The starting design was an 89-residue helical minibinder that laid its first two helices, and the loop between them, across the helices of a bacterial rubrerythrin diiron-binding domain-containing protein. All structures and effects on binding were computed, not measured.

Target sequence: MINNNKLKNIFINLMISEDQAIGIYEAELFFNLSPKDIFRKILLEEISHKRELLKIIVDMNWNLSSYQILQLKLNRLFGWGIGILMSIIPKRLCFIFHQAGELKAANGYAKLKSSIDQYKNFESFPSTKIKVILDNIIENEKSHSDTFRSLLTK

Starting design: DLRRSILKLAFASAVFLYLQFRRLDRLLSEDVGDDDDDSLDGFEEFLKEVFEERNGTNPSSLDDFMDELKASGDFESSFEALLEFFAEN

Along binder helix 1, Ile6, Leu9 and Leu17 met target Ile88, Leu85 and Phe97, while binder Gln20 hydrogen-bonded to the target's own Gln20 and Asn75. Binder Leu28 lay against target Ile10, Lys111 and Leu112, and nearby acidic side chains paired with target Lys6 and Lys111. From helix 2, binder Phe46 covered a hydrophobic patch formed by target Ile89, Leu93, Ile96 and Phe97. Each trial made several edits to the best binder so far, called the parent sequence.

Trial 1 combined Asp37Glu, Leu40Tyr and Val50Ala, and scored far below the parent sequence. The variant could not be placed reliably on the target. Of the replaced residues, only Val50 in helix 2 had held a steady contact, with target Leu93. Shortening it to alanine may have uncovered that hydrophobic side chain, although the edit was not tested alone.

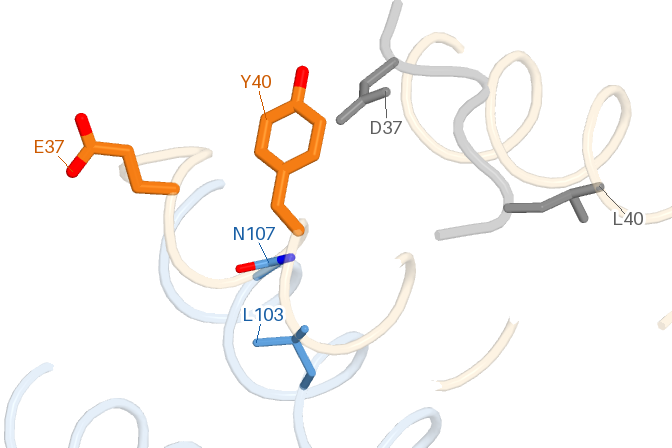
Leu40Tyr and Asp37Glu, overlaid on the parent pose near target Leu103 and Asn107, with old side chains in gray, new ones in orange and target residues in blue. Each close-up shows one of several predicted models, with close polar atoms joined by dashes; some don't hold up in repeat predictions, and the text doesn't count them.

Trial 2 introduced Ile6Asp, Phe16Ile and Leu28Trp, and was predicted to bind much worse. No dependable pose emerged. In helix 1, aspartate put a charge where Ile6 had met target Ile88, and tryptophan may have been too bulky for the site by target Ile10 and Leu112. Binder Phe16 had only grazed target Phe78.

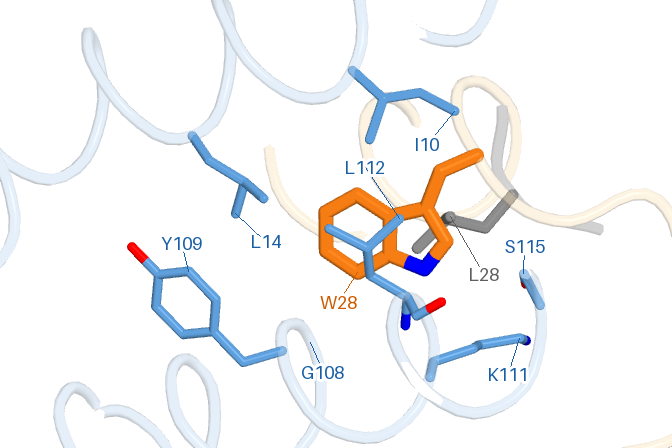
Leu28Trp, overlaid on the parent pose near target Ile10, Leu14, Lys111 and Leu112.

In trial 3, Leu28Ile, Glu30Gly, Val32Pro and Asp35Pro were predicted to destabilize the complex severely. The binder's placement became uncertain. In the parent's loop, Glu30 had formed a salt bridge with target Lys6, and Val32 had rested on target Ser115 and Gln118. Two prolines may have restricted the backbone shapes that this loop needed.

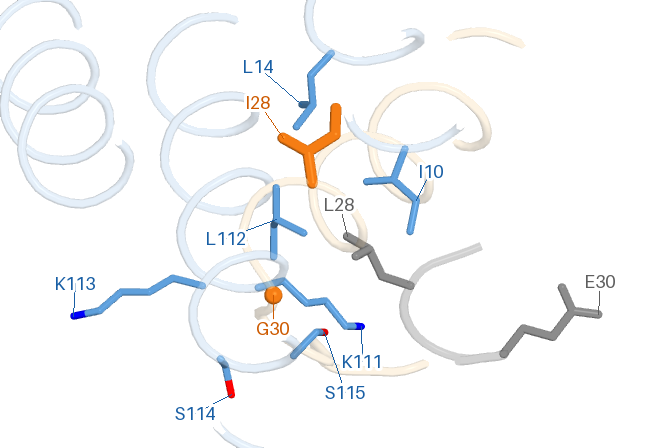
Leu28Ile and Glu30Gly, overlaid on the parent pose near target Ile10, Lys111, Leu112 and Ser115.

Trial 4, with Leu9Glu, Gln20Glu and Leu24Met, was far less likely to bind, by the model, and gave no trustworthy pose. The two leucines had covered target Leu85 and Leu14. Glutamate is poorly suited to a hydrophobic partner such as target Leu85, and at binder position 20 it removed an amide that could donate hydrogen bonds to target Gln20 and Asn75. Either change could have contributed.

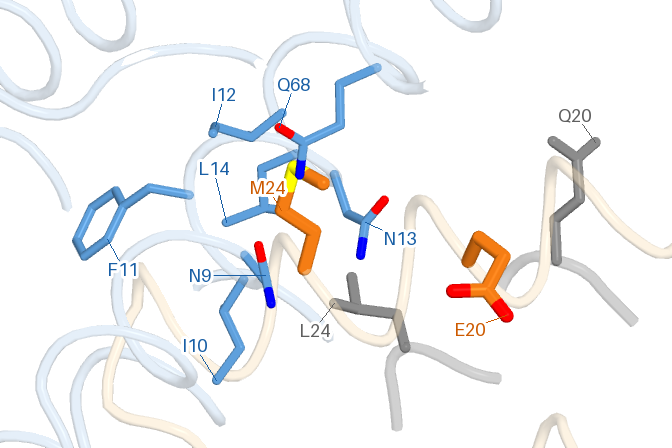
Leu24Met and Gln20Glu, overlaid on the parent pose near target Ile10, Asn13 and Leu14.

Trial 5 tested Leu9Tyr, Ala10Ile and Phe21Glu, and scored below the parent sequence. The binder adopted a different pose. Its Tyr9 lay against target Leu77, Phe78 and Gly81 and hydrogen-bonded to the backbone there, while its Ile10 took over the contact with target Leu85. Binder Glu21 still touched target Lys104 but no longer reached Ala105. The new contacts apparently did not make up for the rearrangement and the lost aromatic ring.

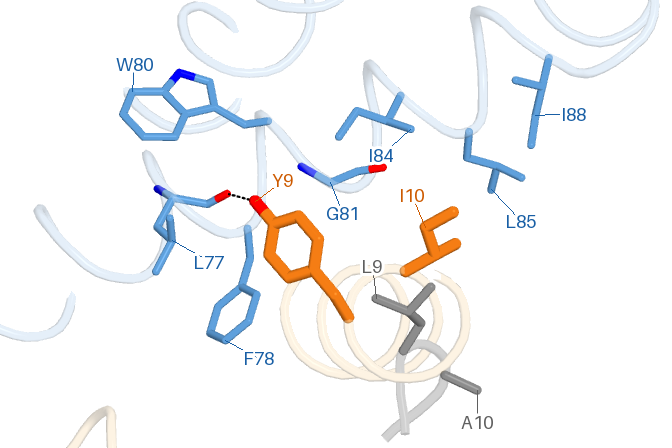
Leu9Tyr and Ala10Ile near target Leu77, Phe78, Gly81 and Leu85, with the old binder overlaid on the new pose.

Trial 6 brought together Leu9Ile, Asp34Asn, Phe46Tyr and Glu49Gln, and was predicted to bind far worse. The pose was unresolved. Tyrosine would have carried a hydroxyl into the hydrophobic patch around target Leu93 and Phe97, where burying it could be costly. Glu49Gln also removed the charge that had paired with target Arg92.

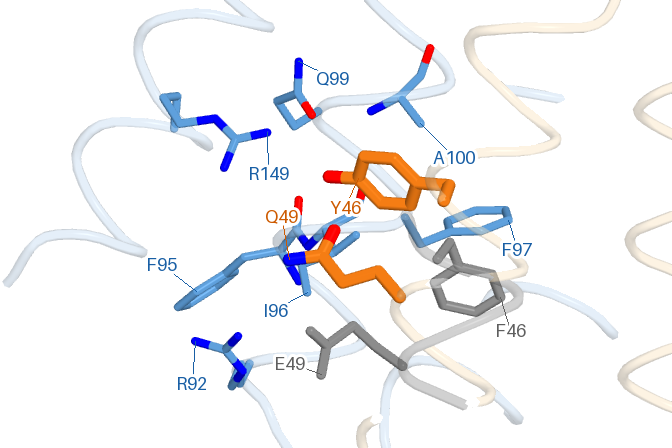
Phe46Tyr and Glu49Gln, overlaid on the parent pose near target Arg92, Ile96 and Phe97.

In trial 7, Leu17Gln, Val32Pro and Glu45Gln scored far below the parent sequence. The pose shifted, and binder Gln17 kept target Phe97 while adding target Gln20 and Ile82. Binder Pro32 lost the contacts with target Ser115 and Gln118, and binder Gln45 held neither target Ile96 nor the salt bridge to Arg149. Target Lys104 exchanged a hydrogen bond with binder Ser39 for a salt bridge with Asp25. Loosening of the loop was one possible cause of the decline.

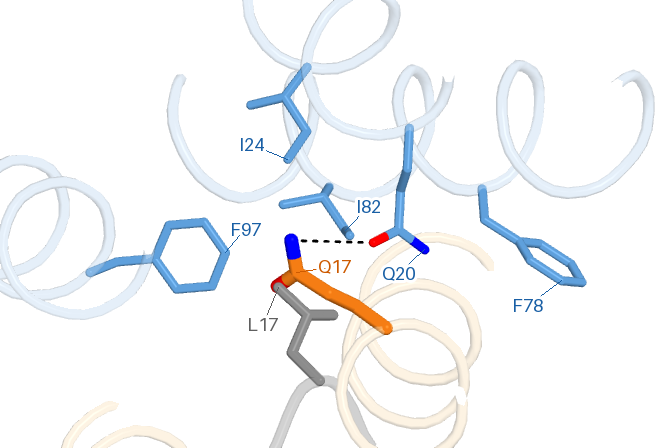
Leu17Gln among target Gln20, Phe78, Ile82 and Phe97.

Trial 8 made the edits Ala14Trp, Leu28Ile, Val32Ser and Glu49Asp, which were predicted to destabilize the complex greatly. No reliable placement was found. Binder Ala14 had just reached target Phe97, so tryptophan may have crowded it. Serine gave up the hydrophobic surface of Val32, and the shorter aspartate may have fallen short of target Arg92.

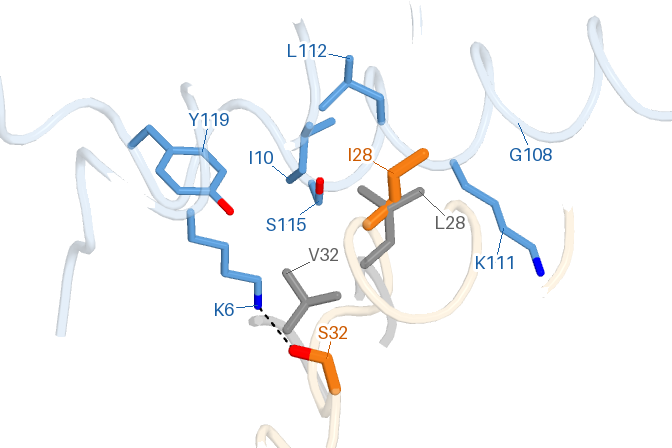
Leu28Ile and Val32Ser near target Ile10, Lys111, Leu112 and Ser115.

Trial 9 combined Leu24Met, Leu28Phe and Phe46Val, and was much less likely to bind, by the model. Its pose was uncertain even though all three side chains stayed hydrophobic, which suggested that shape mattered. Valine probably could not span target Ile89, Leu93, Ile96 and Phe97, while phenylalanine may have overfilled the site by target Ile10. The starting design remained the parent sequence.

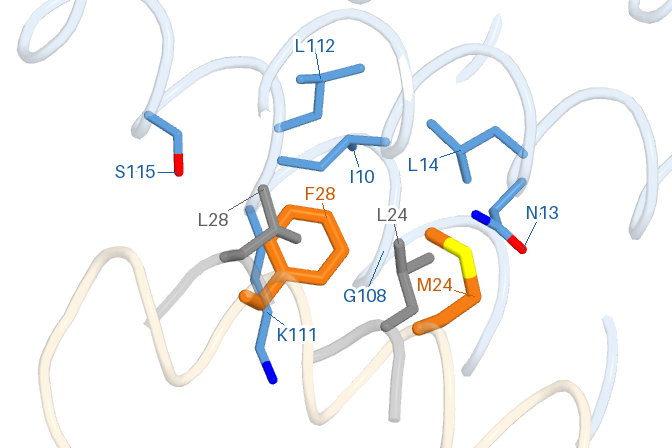
Leu28Phe and Leu24Met near target Ile10, Asn13, Leu14 and Leu112.

Trial 10 combined Ser13Ala, Ser39Gly and Gly42Leu, and was predicted to bind better. Where binder Gly42 had only brushed target Ala100, leucine settled against both Gln99 and Ala100, plausibly filling a gap and supporting helix 2. Binder Gly39 lacked the earlier backbone hydrogen bond to target Lys104, and binder Ala13 made only light contact. Helix 1 gained contacts with target Ile89 and Phe78 and a salt bridge to Lys104, but lost those with target Leu14 and Ala105. No edit could be credited alone, and all three entered the parent sequence.

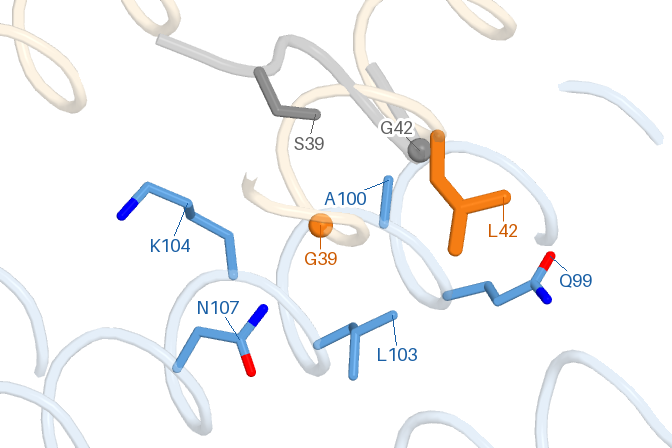
Gly42Leu and Ser39Gly beside target Gln99, Ala100, Leu103 and Lys104.

In trial 11, Ala10Met, Gln20Asn and Leu40Glu scored far below the new parent sequence, with no credible pose. Asparagine kept the amide but was one carbon shorter, perhaps too short to bond with target Gln20 and Asn75. Methionine added bulk close to target Leu85 and Ile89, and glutamate replaced a leucine that now rested on target Lys104.

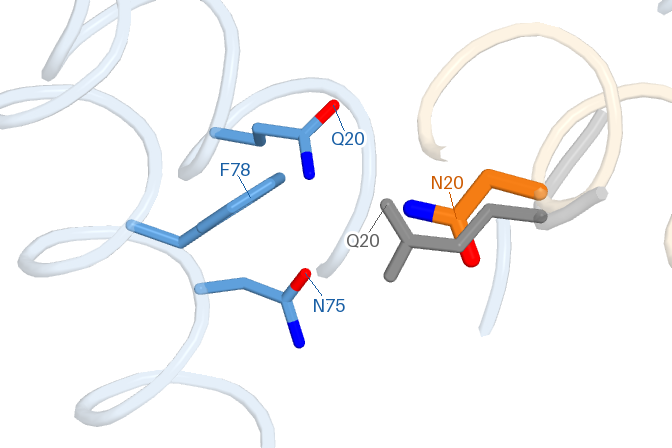
Binder Gln20Asn near target Gln20, Asn75 and Phe78.

Trial 12 introduced Gln20Thr, Phe21Arg, Gly39Leu and Phe46Val, and was predicted to bind much worse. The binder could not be positioned with confidence, and several causes were plausible. Threonine lacked the reach of glutamine, arginine brought a positive charge toward target Lys104, and leucine added bulk where glycine already skimmed the target. Valine again shrank the side chain covering the hydrophobic patch.

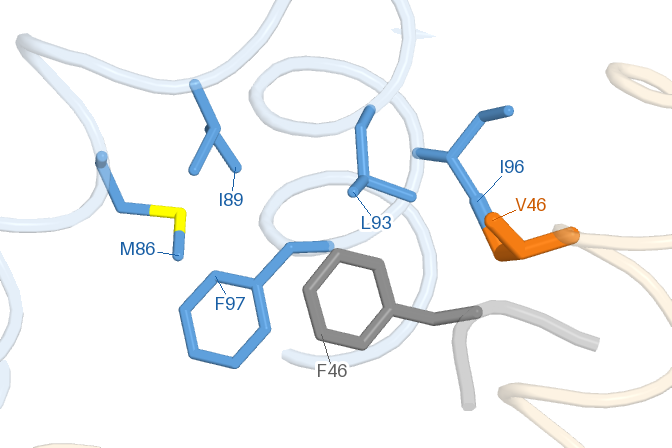
Phe46Val among target Met86, Ile89, Leu93, Ile96 and Phe97.

Trial 13, with Leu27Gln, Leu28Ile and Glu30Gly, scored about level with the parent sequence and was not carried forward. Binder Gln27 stayed against target Ile10 and formed a hydrogen bond to Asn13, while binder Ile28 preserved the contacts with target Ile10 and Leu112. Glycine gave up the salt bridge to target Lys6, so that pairing was either dispensable or offset by the other edits.

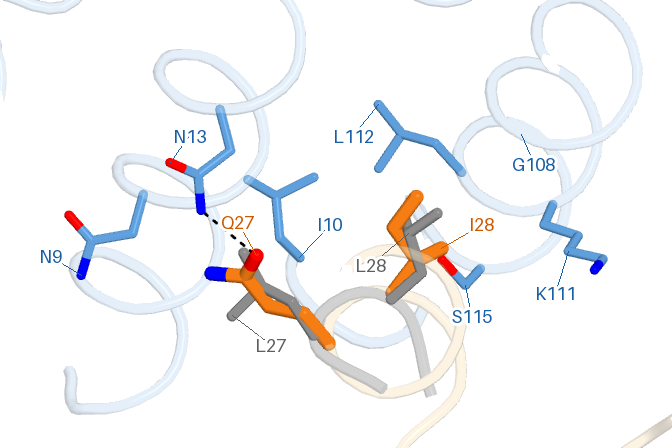
Leu28Ile and Leu27Gln beside target Ile10, Asn13, Lys111 and Leu112.

In trial 14, Leu17Gln, Leu28Ile and Leu40Tyr were predicted to leave the stability of the complex about unchanged. Binder Gln17 retained target Ile82 and Phe97 and hydrogen-bonded to target Gln20, which may have paid for placing a polar group there. Binder Ile28 and Tyr40 largely reproduced the contacts of the leucines they replaced. The parent sequence was kept, and the result suggested that other edits had driven the losses in trials 1, 3, 7 and 8, though those had a different parent.

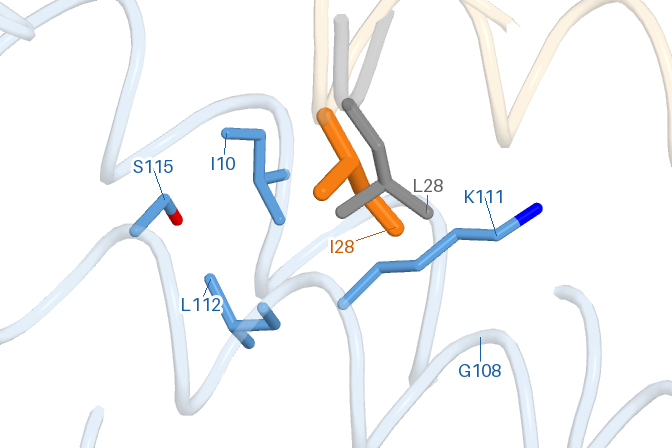
Leu28Ile among target Ile10, Gly108, Lys111 and Leu112.

Trial 15 tested Leu27Gln, Glu30Gly, Glu53Leu and Asn58Asp, and was far less likely to bind, by the model. No dependable pose was obtained. The first two edits had been tolerated in trial 13, which pointed toward the other two. Binder Glu53 had lain against target Pro90 and Leu93, and binder Asn58 had no steady partner, but these contacts did not explain so large a loss.

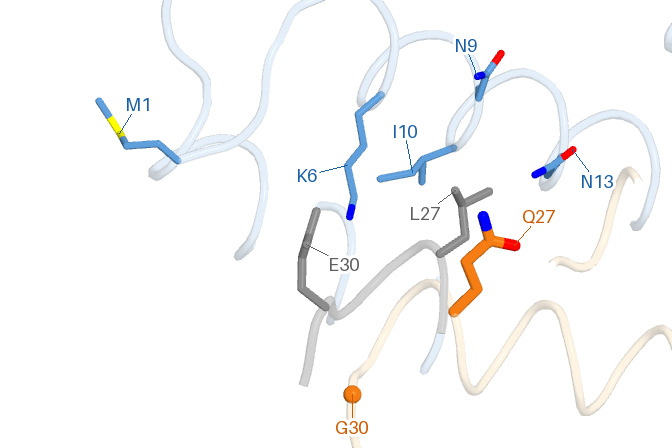
Leu27Gln and Glu30Gly near target Lys6, Ile10 and Asn13.

Trial 16 tested Leu27Gln, Leu40Tyr, Glu45Gln and Leu83Glu, which were predicted to stabilize the complex. Binder Gln27 replaced nonpolar contacts with a hydrogen bond to target Asn13, a natural match of two amides. Binder Tyr40 stayed on target Lys104, and binder Gln45 reached target Ile96, whereas the parent's glutamate had no steady contact. Binder Phe43 also gained target Gly101 and Lys104, while Glu83 in binder helix 4 did not engage the target. The contributions could not be separated, and all four edits joined the parent sequence.

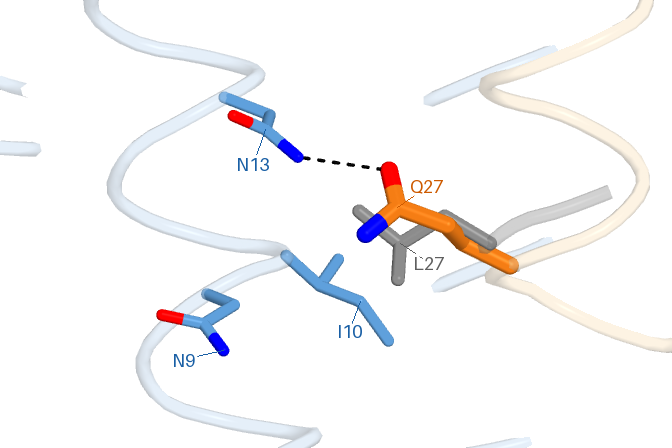
Leu27Gln beside target Asn9, Ile10 and Asn13.

Trial 17 made the edits Asp37Glu, Asp38Glu and Asp64Glu, and was predicted to bind about as well as the parent sequence, which was retained. Binder position 37 lost its salt bridges to target Lys104 and Lys111, but binder Asp36 took them over. Binder Glu38 traded a hydrogen bond with target Asn107 for a salt bridge with Arg149, and binder position 64 stayed out of contact. Neighboring acidic residues seemed able to stand in for one another.

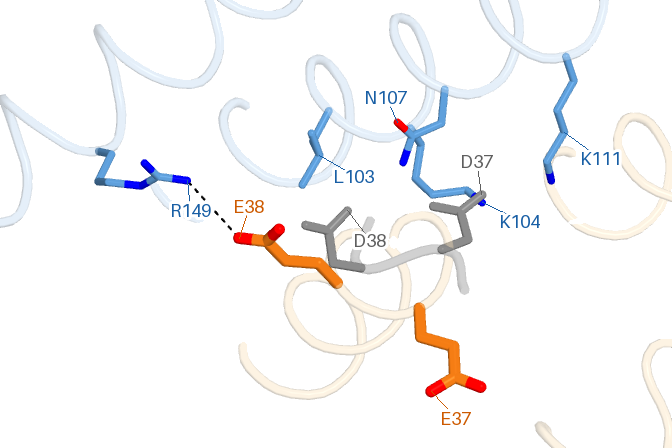
Asp37Glu and Asp38Glu near target Lys104, Asn107, Lys111 and Arg149.

In trial 18, Asp25His, Tyr40Gly and Phe46Ile scored far below the parent sequence and left the pose undetermined. Histidine removed a charge that had paired with target Lys104 and Lys111. Glycine removed the ring lying on target Lys104 and may have loosened helix 2, while isoleucine probably covered the hydrophobic patch less fully than phenylalanine.

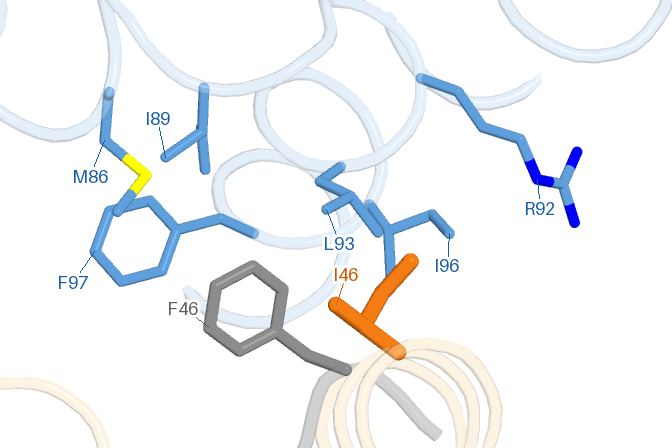
Phe46Ile, overlaid on the parent pose near target Met86, Ile89, Leu93, Ile96 and Phe97.

The best design was that of trial 16, which had a confidently modelled interface and was predicted to bind better than the start. It carried Ser13Ala, Leu27Gln, Ser39Gly, Leu40Tyr, Gly42Leu, Glu45Gln and Leu83Glu.

Final design: DLRRSILKLAFAAAVFLYLQFRRLDRQLSEDVGDDDDDGYDLFEQFLKEVFEERNGTNPSSLDDFMDELKASGDFESSFEALEEFFAEN

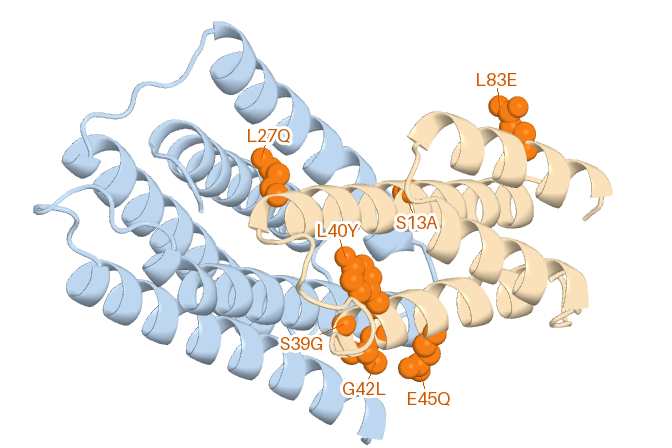
The final complex, with the target in pale blue, the binder in pale orange and the side chains that differ from the start as orange spheres.

Overall, the predictions favored closely fitted hydrophobic side chains bordered by polar ones, although no edit was tested alone. The favored binder kept Phe46 on the target patch running from Met86 to Phe97, with nonpolar residues at binder positions 6, 7, 9 and 16 along the adjoining surface. It placed Leu42 and Phe43 around target Ala100, Phe21 and Tyr40 on target Lys104, and leucine at position 28, where isoleucine was tolerated. Glutamines at binder positions 20 and 27 suited target Gln20 and Asn13, while acidic residues at binder positions 25, 36 or 37, and 49 complemented target Lys104, Lys111 and Arg92.

The predictions disfavored every variant that replaced binder Leu9, Gln20, Phe21, Leu24, Val32, Glu49 or Phe46, even with a similar residue. They also argued against aromatic bulk at binder position 28, and against charges facing the target's hydrophobic Leu85 and Ile88.